# Shaping a minibinder against a Gloeothece DUF1830 protein

The target is a DUF1830 domain-containing protein from Gloeothece.

Target sequence: MTQIFSPPGTDTSQQILCCYCNDTEQTIIARITNLNQRDCERVIFPKECFFFNVPPDAKLEIYRQSIIGVIEDVIPCVELQTS

Starting minibinder: MSKEELEIIIEKLKKFIRMYSEIFRRNAREAEASGSEELREKFKRYYEIYERENRENYKELKELEELLAQ

Here is the predicted structure of the unmutated complex.
């Protein structure tokens, strides 16, 4: 049931499995950056988790709504590694 | 709040609305192309969430733009 996203054309031999969970009631937009290719963009609906395989130096940009407007955050994907 | 701060909030909300629409449309097309009945059912629920949030976001945008115009 859970699908794991892998950017096309990446070498799987050096990838880490990451997870970002949207624990909020609002949709979050995620963008995977610092890839050897174009950035990948996904919608993470409320209460859902996004599982993805990326190289260790990839970064996840998060766009989410707050009381003070839209917040942009950048997370090194190694911080999101499962296991 | 200053006019400059309000303009930034408005621009970020506009960007978010645009990104959400583009990415959701892409995700929906991928789900339709898959032929999966399970994904089709999931996207009925996702479409309801998208429509509600989109309406709320445009309402907020209108309120912010009216505030800027004062």
């Amino acid at each position: 049931m859970t699908q794991i996203f892998s950017p096309p054309g990446t070498d799987t031999s050096q990838q880490i499995l990451c997870c970002y969970c949207n624990d909020t009631e609002q949709t979050i937009i995620a963008r995977i950056t610092n890839l050897n290719q174009r950035d990948c963009e996904r919608v993470i609906f409320p209460k859902e988790c996004f599982f993805f395989n990326v190289p260790p130096d990839a970064k996840l940009e998060i766009y989410r709504q707050s009381i003070i407007g839209v917040i942009e955050d950048v997370i090194p994907c190694v911080e999101l590694q499962t296991s | 709040m200053s006019k400059e701060e309000l303009e930034i909030i408005i621009e970020k909300l506009k960007k978010f609305i645009r990104m959400y629409s583009e990415i959701f449309r892409r995700n929906a097309r991928e789900a339709e192309a898959s032929g999966s009945e399970e994904l089709r059912e999931k996207f009925k629920r996702y479409y309801e969430i998208y429509e509600r949030e989109n309406r709320e976001n445009y309402k907020e945008l209108k309120e912010l733009e009216e505030l800027l115009a004062q």

Every structure here is a prediction, and every effect on binding comes from a computed score rather than an experiment.

## Along the binder's first helix

The first candidate makes two swaps in helix 1, I9R and R26K. The binder's Ile9 only grazes the target's loop residues Ile68 and Gly69, while its Arg26 forms a salt bridge with target Glu41.

The pair scores above the start and becomes the working design. Arg9 now rests against the same loop residues, whereas Lys26 hardly reaches Glu41, and a salt bridge from binder Glu30 to target Arg42 disappears. Arginine's longer reach may suit the loop, but neither swap is tested alone.

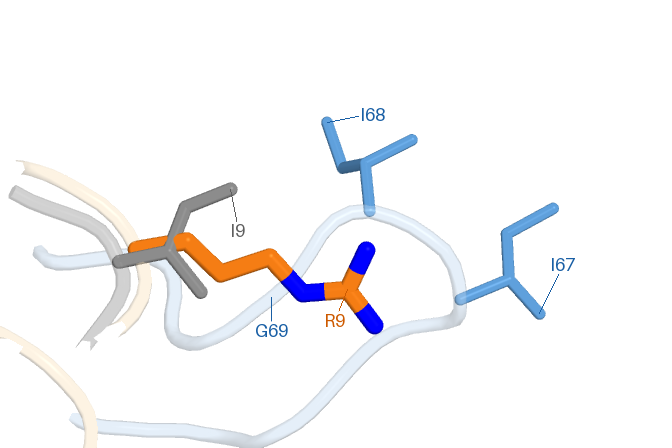
I9R beside target Ile67, Ile68 and Gly69, with the old side chain in gray, the new one in orange and target residues in blue. The close-ups each come from a single predicted structure, whose polar contacts are dashed; a bond that most other predictions lack is treated as absent in the text.

Next comes M19R, at a methionine that lies against the target's Ile29 and Tyr63. This candidate scores far below the working design and is dropped. Arg19 keeps the Tyr63 contact and pairs with target Glu41, but it leaves Ile29 and sits close to the target's positive Arg31. Repulsion and lost hydrophobic packing probably outweigh the new salt bridge.

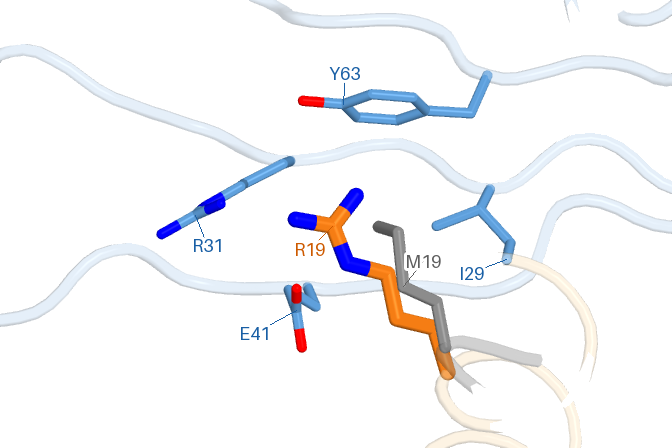
M19R with target Ile29, Arg31, Glu41 and Tyr63.

K15D reverses the charge of a lysine that forms a salt bridge with target Glu72. The swap is expected to reduce affinity, so Lys15 stays. Asp15 finds no lasting partner, and the binder's Met19 and Tyr20 both slip off target Ile29. A negative side chain is plausibly unwelcome near the target's glutamate.

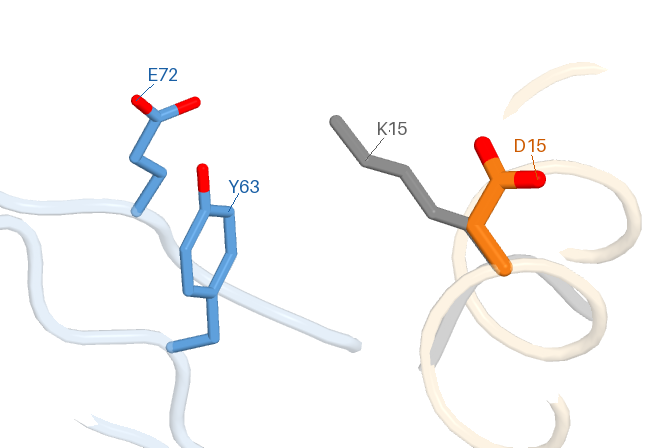
K15D with target Tyr63 and Glu72.

Y20L replaces a tyrosine that hydrogen-bonds to target Thr27 and leans on Thr27, Ile29 and Val43. The change is predicted to be tolerated, with no gain to carry forward. Leu20 gives up Thr27 but still covers Ile29 and Val43, suggesting that neither the ring nor its hydroxyl is essential.

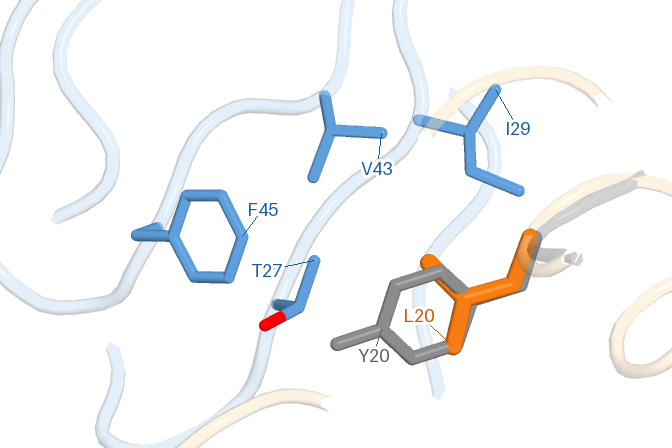
Y20L among target Thr27, Ile29, Val43 and Phe45.

## Where helix 2 meets target Thr27 and Gln65

On the binder's second helix, E53T shortens a glutamate that touches target Thr27 and hydrogen-bonds to its backbone and side chain. The candidate scores about level with the working design and is not adopted. Thr53 only brushes the target's Thr27 and Gln65. The glutamate's hydrogen bonds may be worth little more than those it could make with water.

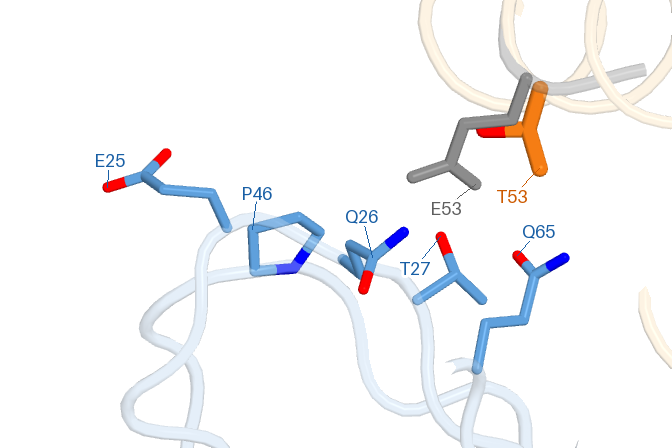
E53T near target Glu25, Gln26, Thr27, Pro46 and Gln65.

A turn further along, N57Q lengthens an asparagine that hydrogen-bonds to target Gln65. By the score, the two versions are comparable, and Asn57 remains. Gln57 lies against Gln65 without the hydrogen bond, so that bond appears replaceable by simple contact.

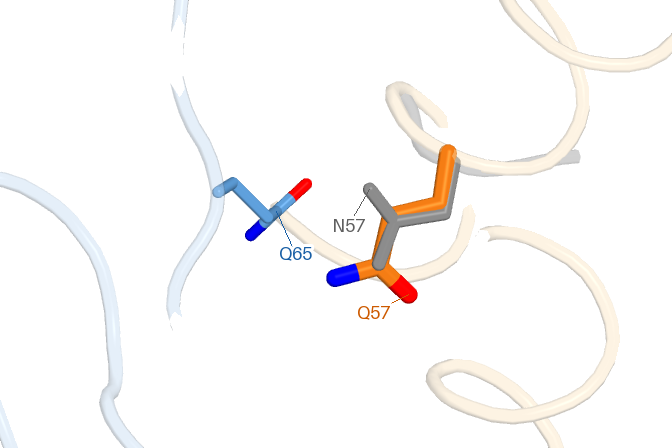
N57Q next to target Gln65.

## Facing the target from Tyr63 to Val70

F16M changes a helix 1 phenylalanine whose ring sits among the target's Ile29, Tyr63, Gln65 and Val70. It underperforms by a wide margin in silico and is set aside. Met16 retains only Val70 from that group and adds target Arg64, while binder Arg9 comes away from its loop. A slim, flexible chain probably cannot fill the space as a broad, rigid ring does, even though both are hydrophobic.

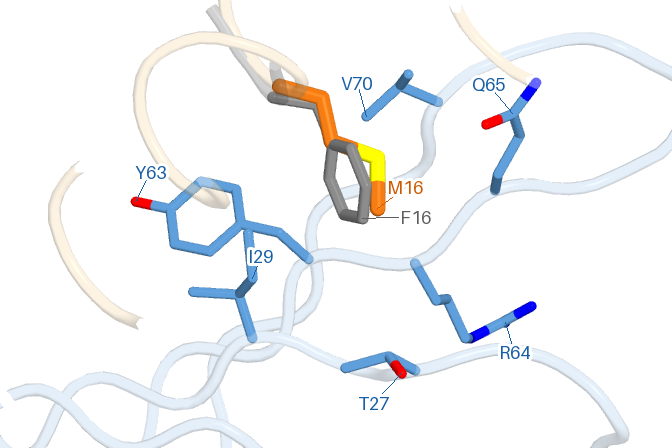
F16M with target Ile29, Tyr63, Arg64, Gln65 and Val70.

The next candidate combines L13A with M19R. Binder Leu13 makes only glancing contact with target Gln65 and Val70, and binder Met19 covers target Ile29 and Tyr63. The combination is predicted to be severely damaging and is discarded. No reliable bound arrangement emerges, so there are no new contacts to read. M19R is very costly by itself and could account for the result, leaving the effect of L13A unknown.

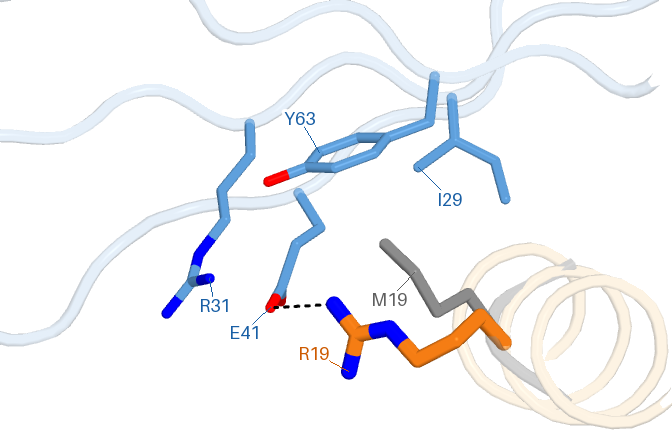
M19R, from the candidate that also carries L13A, with target Ile29, Arg31, Glu41 and Tyr63.

R9W and E53N arrive together, replacing the arginine on target Ile68 and Gly69 and the glutamate bonded to target Thr27. This candidate is far inferior by the score, and neither swap is kept. Trp9 still lies on the same loop residues, and Asn53 keeps a hydrogen bond to Thr27, though not to its backbone. These modest changes do not explain so large a drop. The earlier tolerance of E53T casts suspicion on the tryptophan, but that is only an inference.

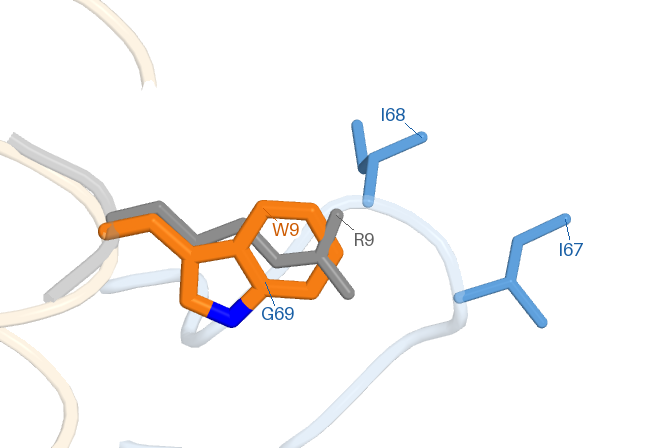
R9W beside target Ile67, Ile68 and Gly69.

## Polar side chains around the rim

N27Q extends a helix 1 asparagine that rests on target Arg42 and hydrogen-bonds to the target's backbone at Glu41 and Val43. The swap is expected to enhance affinity, and it joins I9R and R26K in the working design.

Gln27 keeps the bond to Val43, loses the one to Glu41, and fits against both Arg42 and Val43. Binder Glu30 regains its salt bridge with target Arg42 and binder Ile49 reaches target Pro46, although binder Lys15 parts from target Glu72. The extra methylene may let the side chain lie more snugly along the target's strand while its amide still engages the backbone.

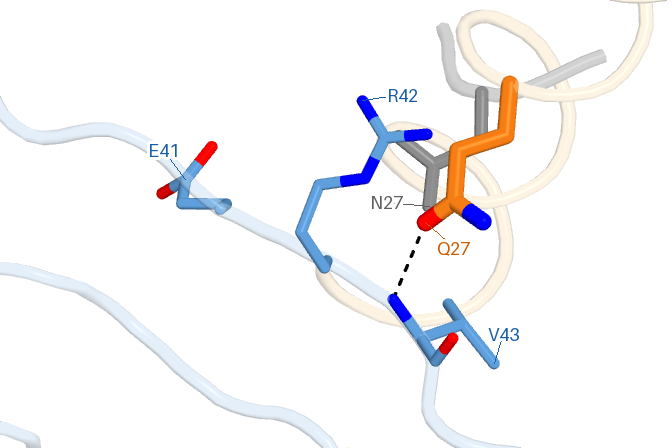
N27Q alongside target Glu41, Arg42 and Val43.

With K12R, arginine replaces a helix 1 lysine that just skims target Val70. Predicted binding is essentially unchanged, so Lys12 is retained. Arg12 does form a hydrogen bond to the Val70 backbone, but the cost of pinning down a long, mobile side chain may cancel the benefit.

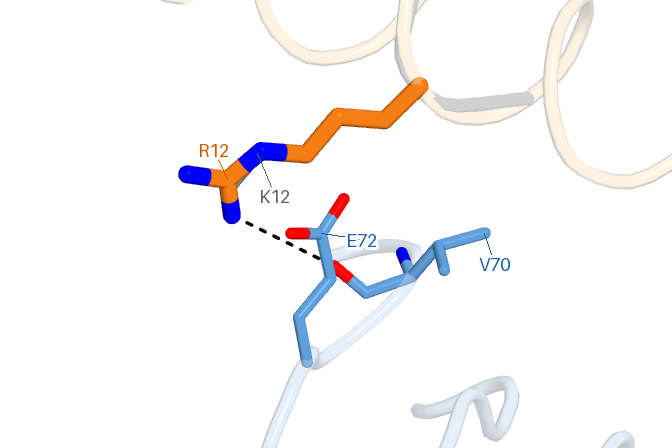
K12R with target Val70 and Glu72.

K59R makes the same exchange on helix 2, at a lysine with no consistent target contact. It is neutral in silico and is not taken up. Arg59 finds no steady partner either, as one might expect when the charge is preserved at a position away from the target.

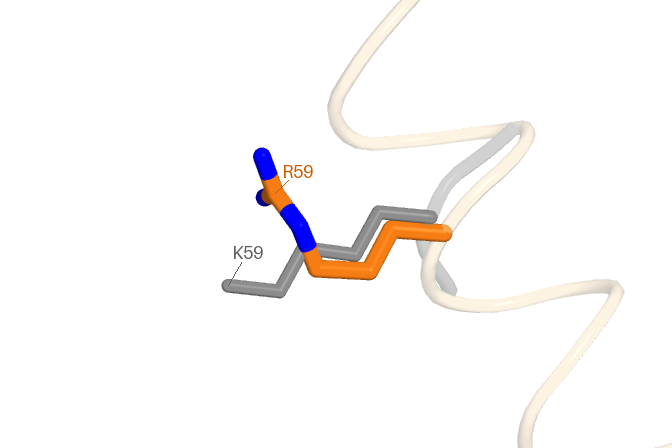
K59R, with no target residue near enough to be drawn.

## The binder's aromatic residues and helix 2

Y20D and Y46K exchange two tyrosines for charged residues. In the working design, Tyr20 hydrogen-bonds to target Thr27 and touches both it and Val43. Binder Tyr46, on helix 2, lies on target Phe45 and hydrogen-bonds to target Glu48.

The candidate scores about the same as the working design, which stays as it is. Asp20 is left with only faint contacts, but Lys46 still lies on Phe45 and forms a salt bridge with Glu48. Lysine's hydrocarbon stem and charged tip seem able to cover both of the tyrosine's roles, although a gain at one position could be hiding a loss at the other.

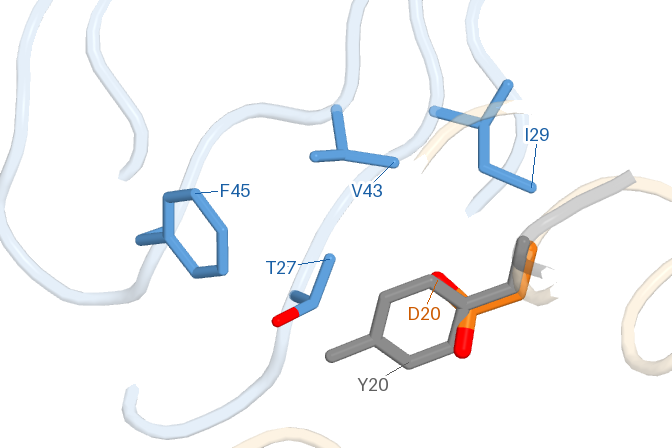
Y20D among target Thr27, Ile29, Val43 and Phe45.

Another candidate pairs F16M with L39M. Binder Phe16 sits among target Ile29, Tyr63, Gln65 and Val70, while Leu39 on helix 2 touches target Gln3. The pair is expected to reduce affinity sharply and is rejected. The binder can no longer be placed on the target with confidence. Losing the ring is the likely cause, given how F16M fares alone, and little can be concluded about L39M.

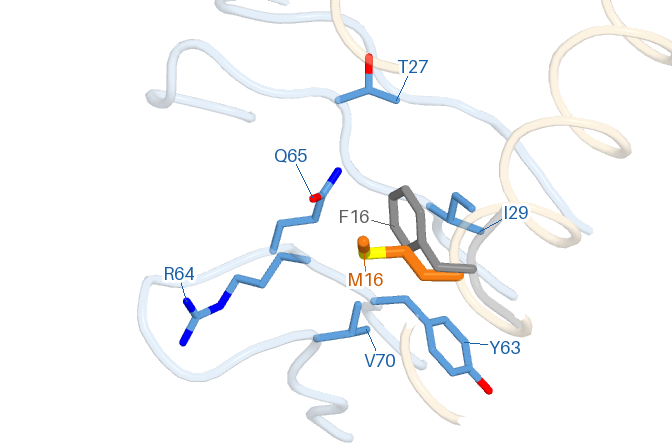
F16M, with the variant laid onto the earlier design's pose, near target Ile29, Tyr63, Gln65 and Val70.

F16A and I49E trim that same ring to a methyl group and put a charge in place of a helix 2 isoleucine that contacts target Phe45 and Pro46. The candidate scores far below the working design and goes no further. Its modelled placement is too uncertain to show contacts. An empty space at binder position 16 would fit the earlier results, though a glutamate facing nonpolar target residues could also contribute.

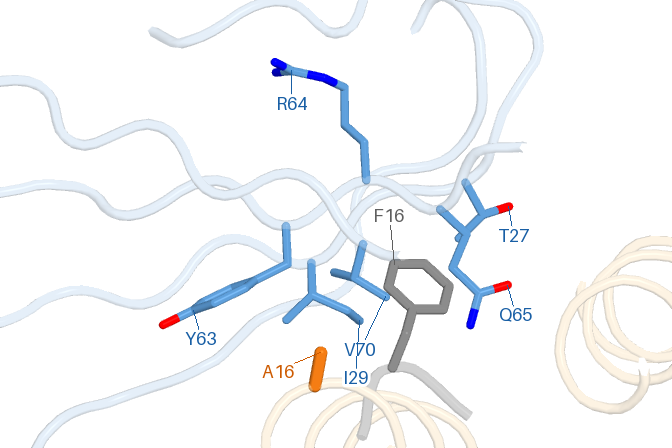
F16A with target Ile29, Tyr63, Gln65 and Val70.

Y20I and E53S replace the binder's tyrosine and glutamate that hydrogen-bond to target Thr27; the tyrosine also touches target Val43. Together they are predicted to be tolerated but bring no advantage, and are not carried forward. Ile20 settles against target Thr27 and Ile29, while Ser53 scarcely reaches Thr27. The binder's Ile23 and Tyr50 pick up contacts with target Ile29 and Phe45, respectively. The hydrogen bonds to Thr27 therefore look dispensable, perhaps because nearby packing compensates.

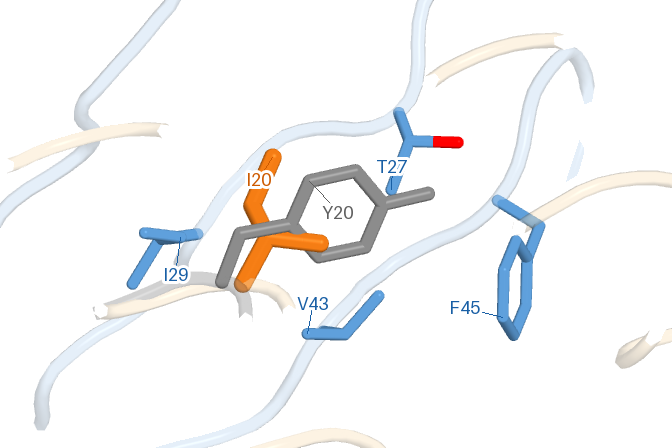
Y20I among target Thr27, Ile29, Val43 and Phe45.

## The interface as a whole

The best design overall carries I9R, R26K and N27Q. It scores far above the starting minibinder, and its interface is predicted with confidence.

Final sequence: MSKEELEIRIEKLKKFIRMYSEIFRKQAREAEASGSEELREKFKRYYEIYERENRENYKELKELEELLAQ

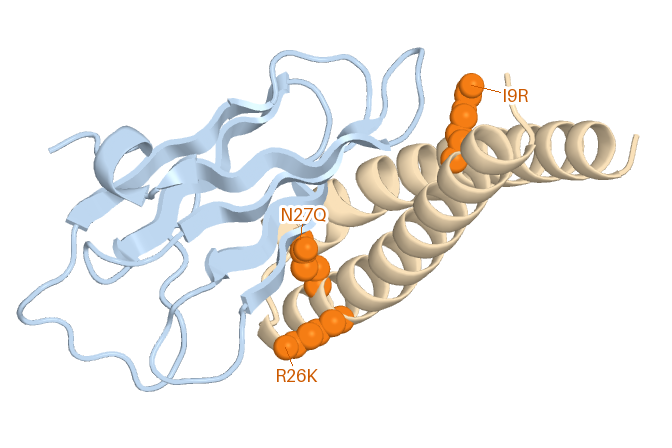
The whole final complex, with the target in pale blue, the binder in pale orange and the side chains that differ from the start as orange spheres.

The predictions favor a hydrophobic center on helix 1, with the binder's Phe16 and Met19 covering the target surface around Ile29 and Tyr63. Every candidate that replaces either one scores much lower. Binder Ile23 extends the packing along target Glu41 to Val43, and binder Phe24 and Ile49 meet target Phe45, though no swap isolates their contributions.

Around that center, the scores prefer glutamine to asparagine at binder position 27, where it both packs along the target's strand and bonds to its backbone. They also favor Arg9 on the target's Ile68 and Gly69, with the caveat that it arrives together with binder Lys26. There is more freedom at binder positions 12, 20, 46, 53, 57 and 59, and adding or removing a hydrogen bond among these makes little predicted difference.

The changes to avoid, by these predictions, are removing the ring at binder position 16, placing arginine at 19 near target Arg31, placing aspartate at 15 near target Glu72, and combining tryptophan at 9 with asparagine at 53.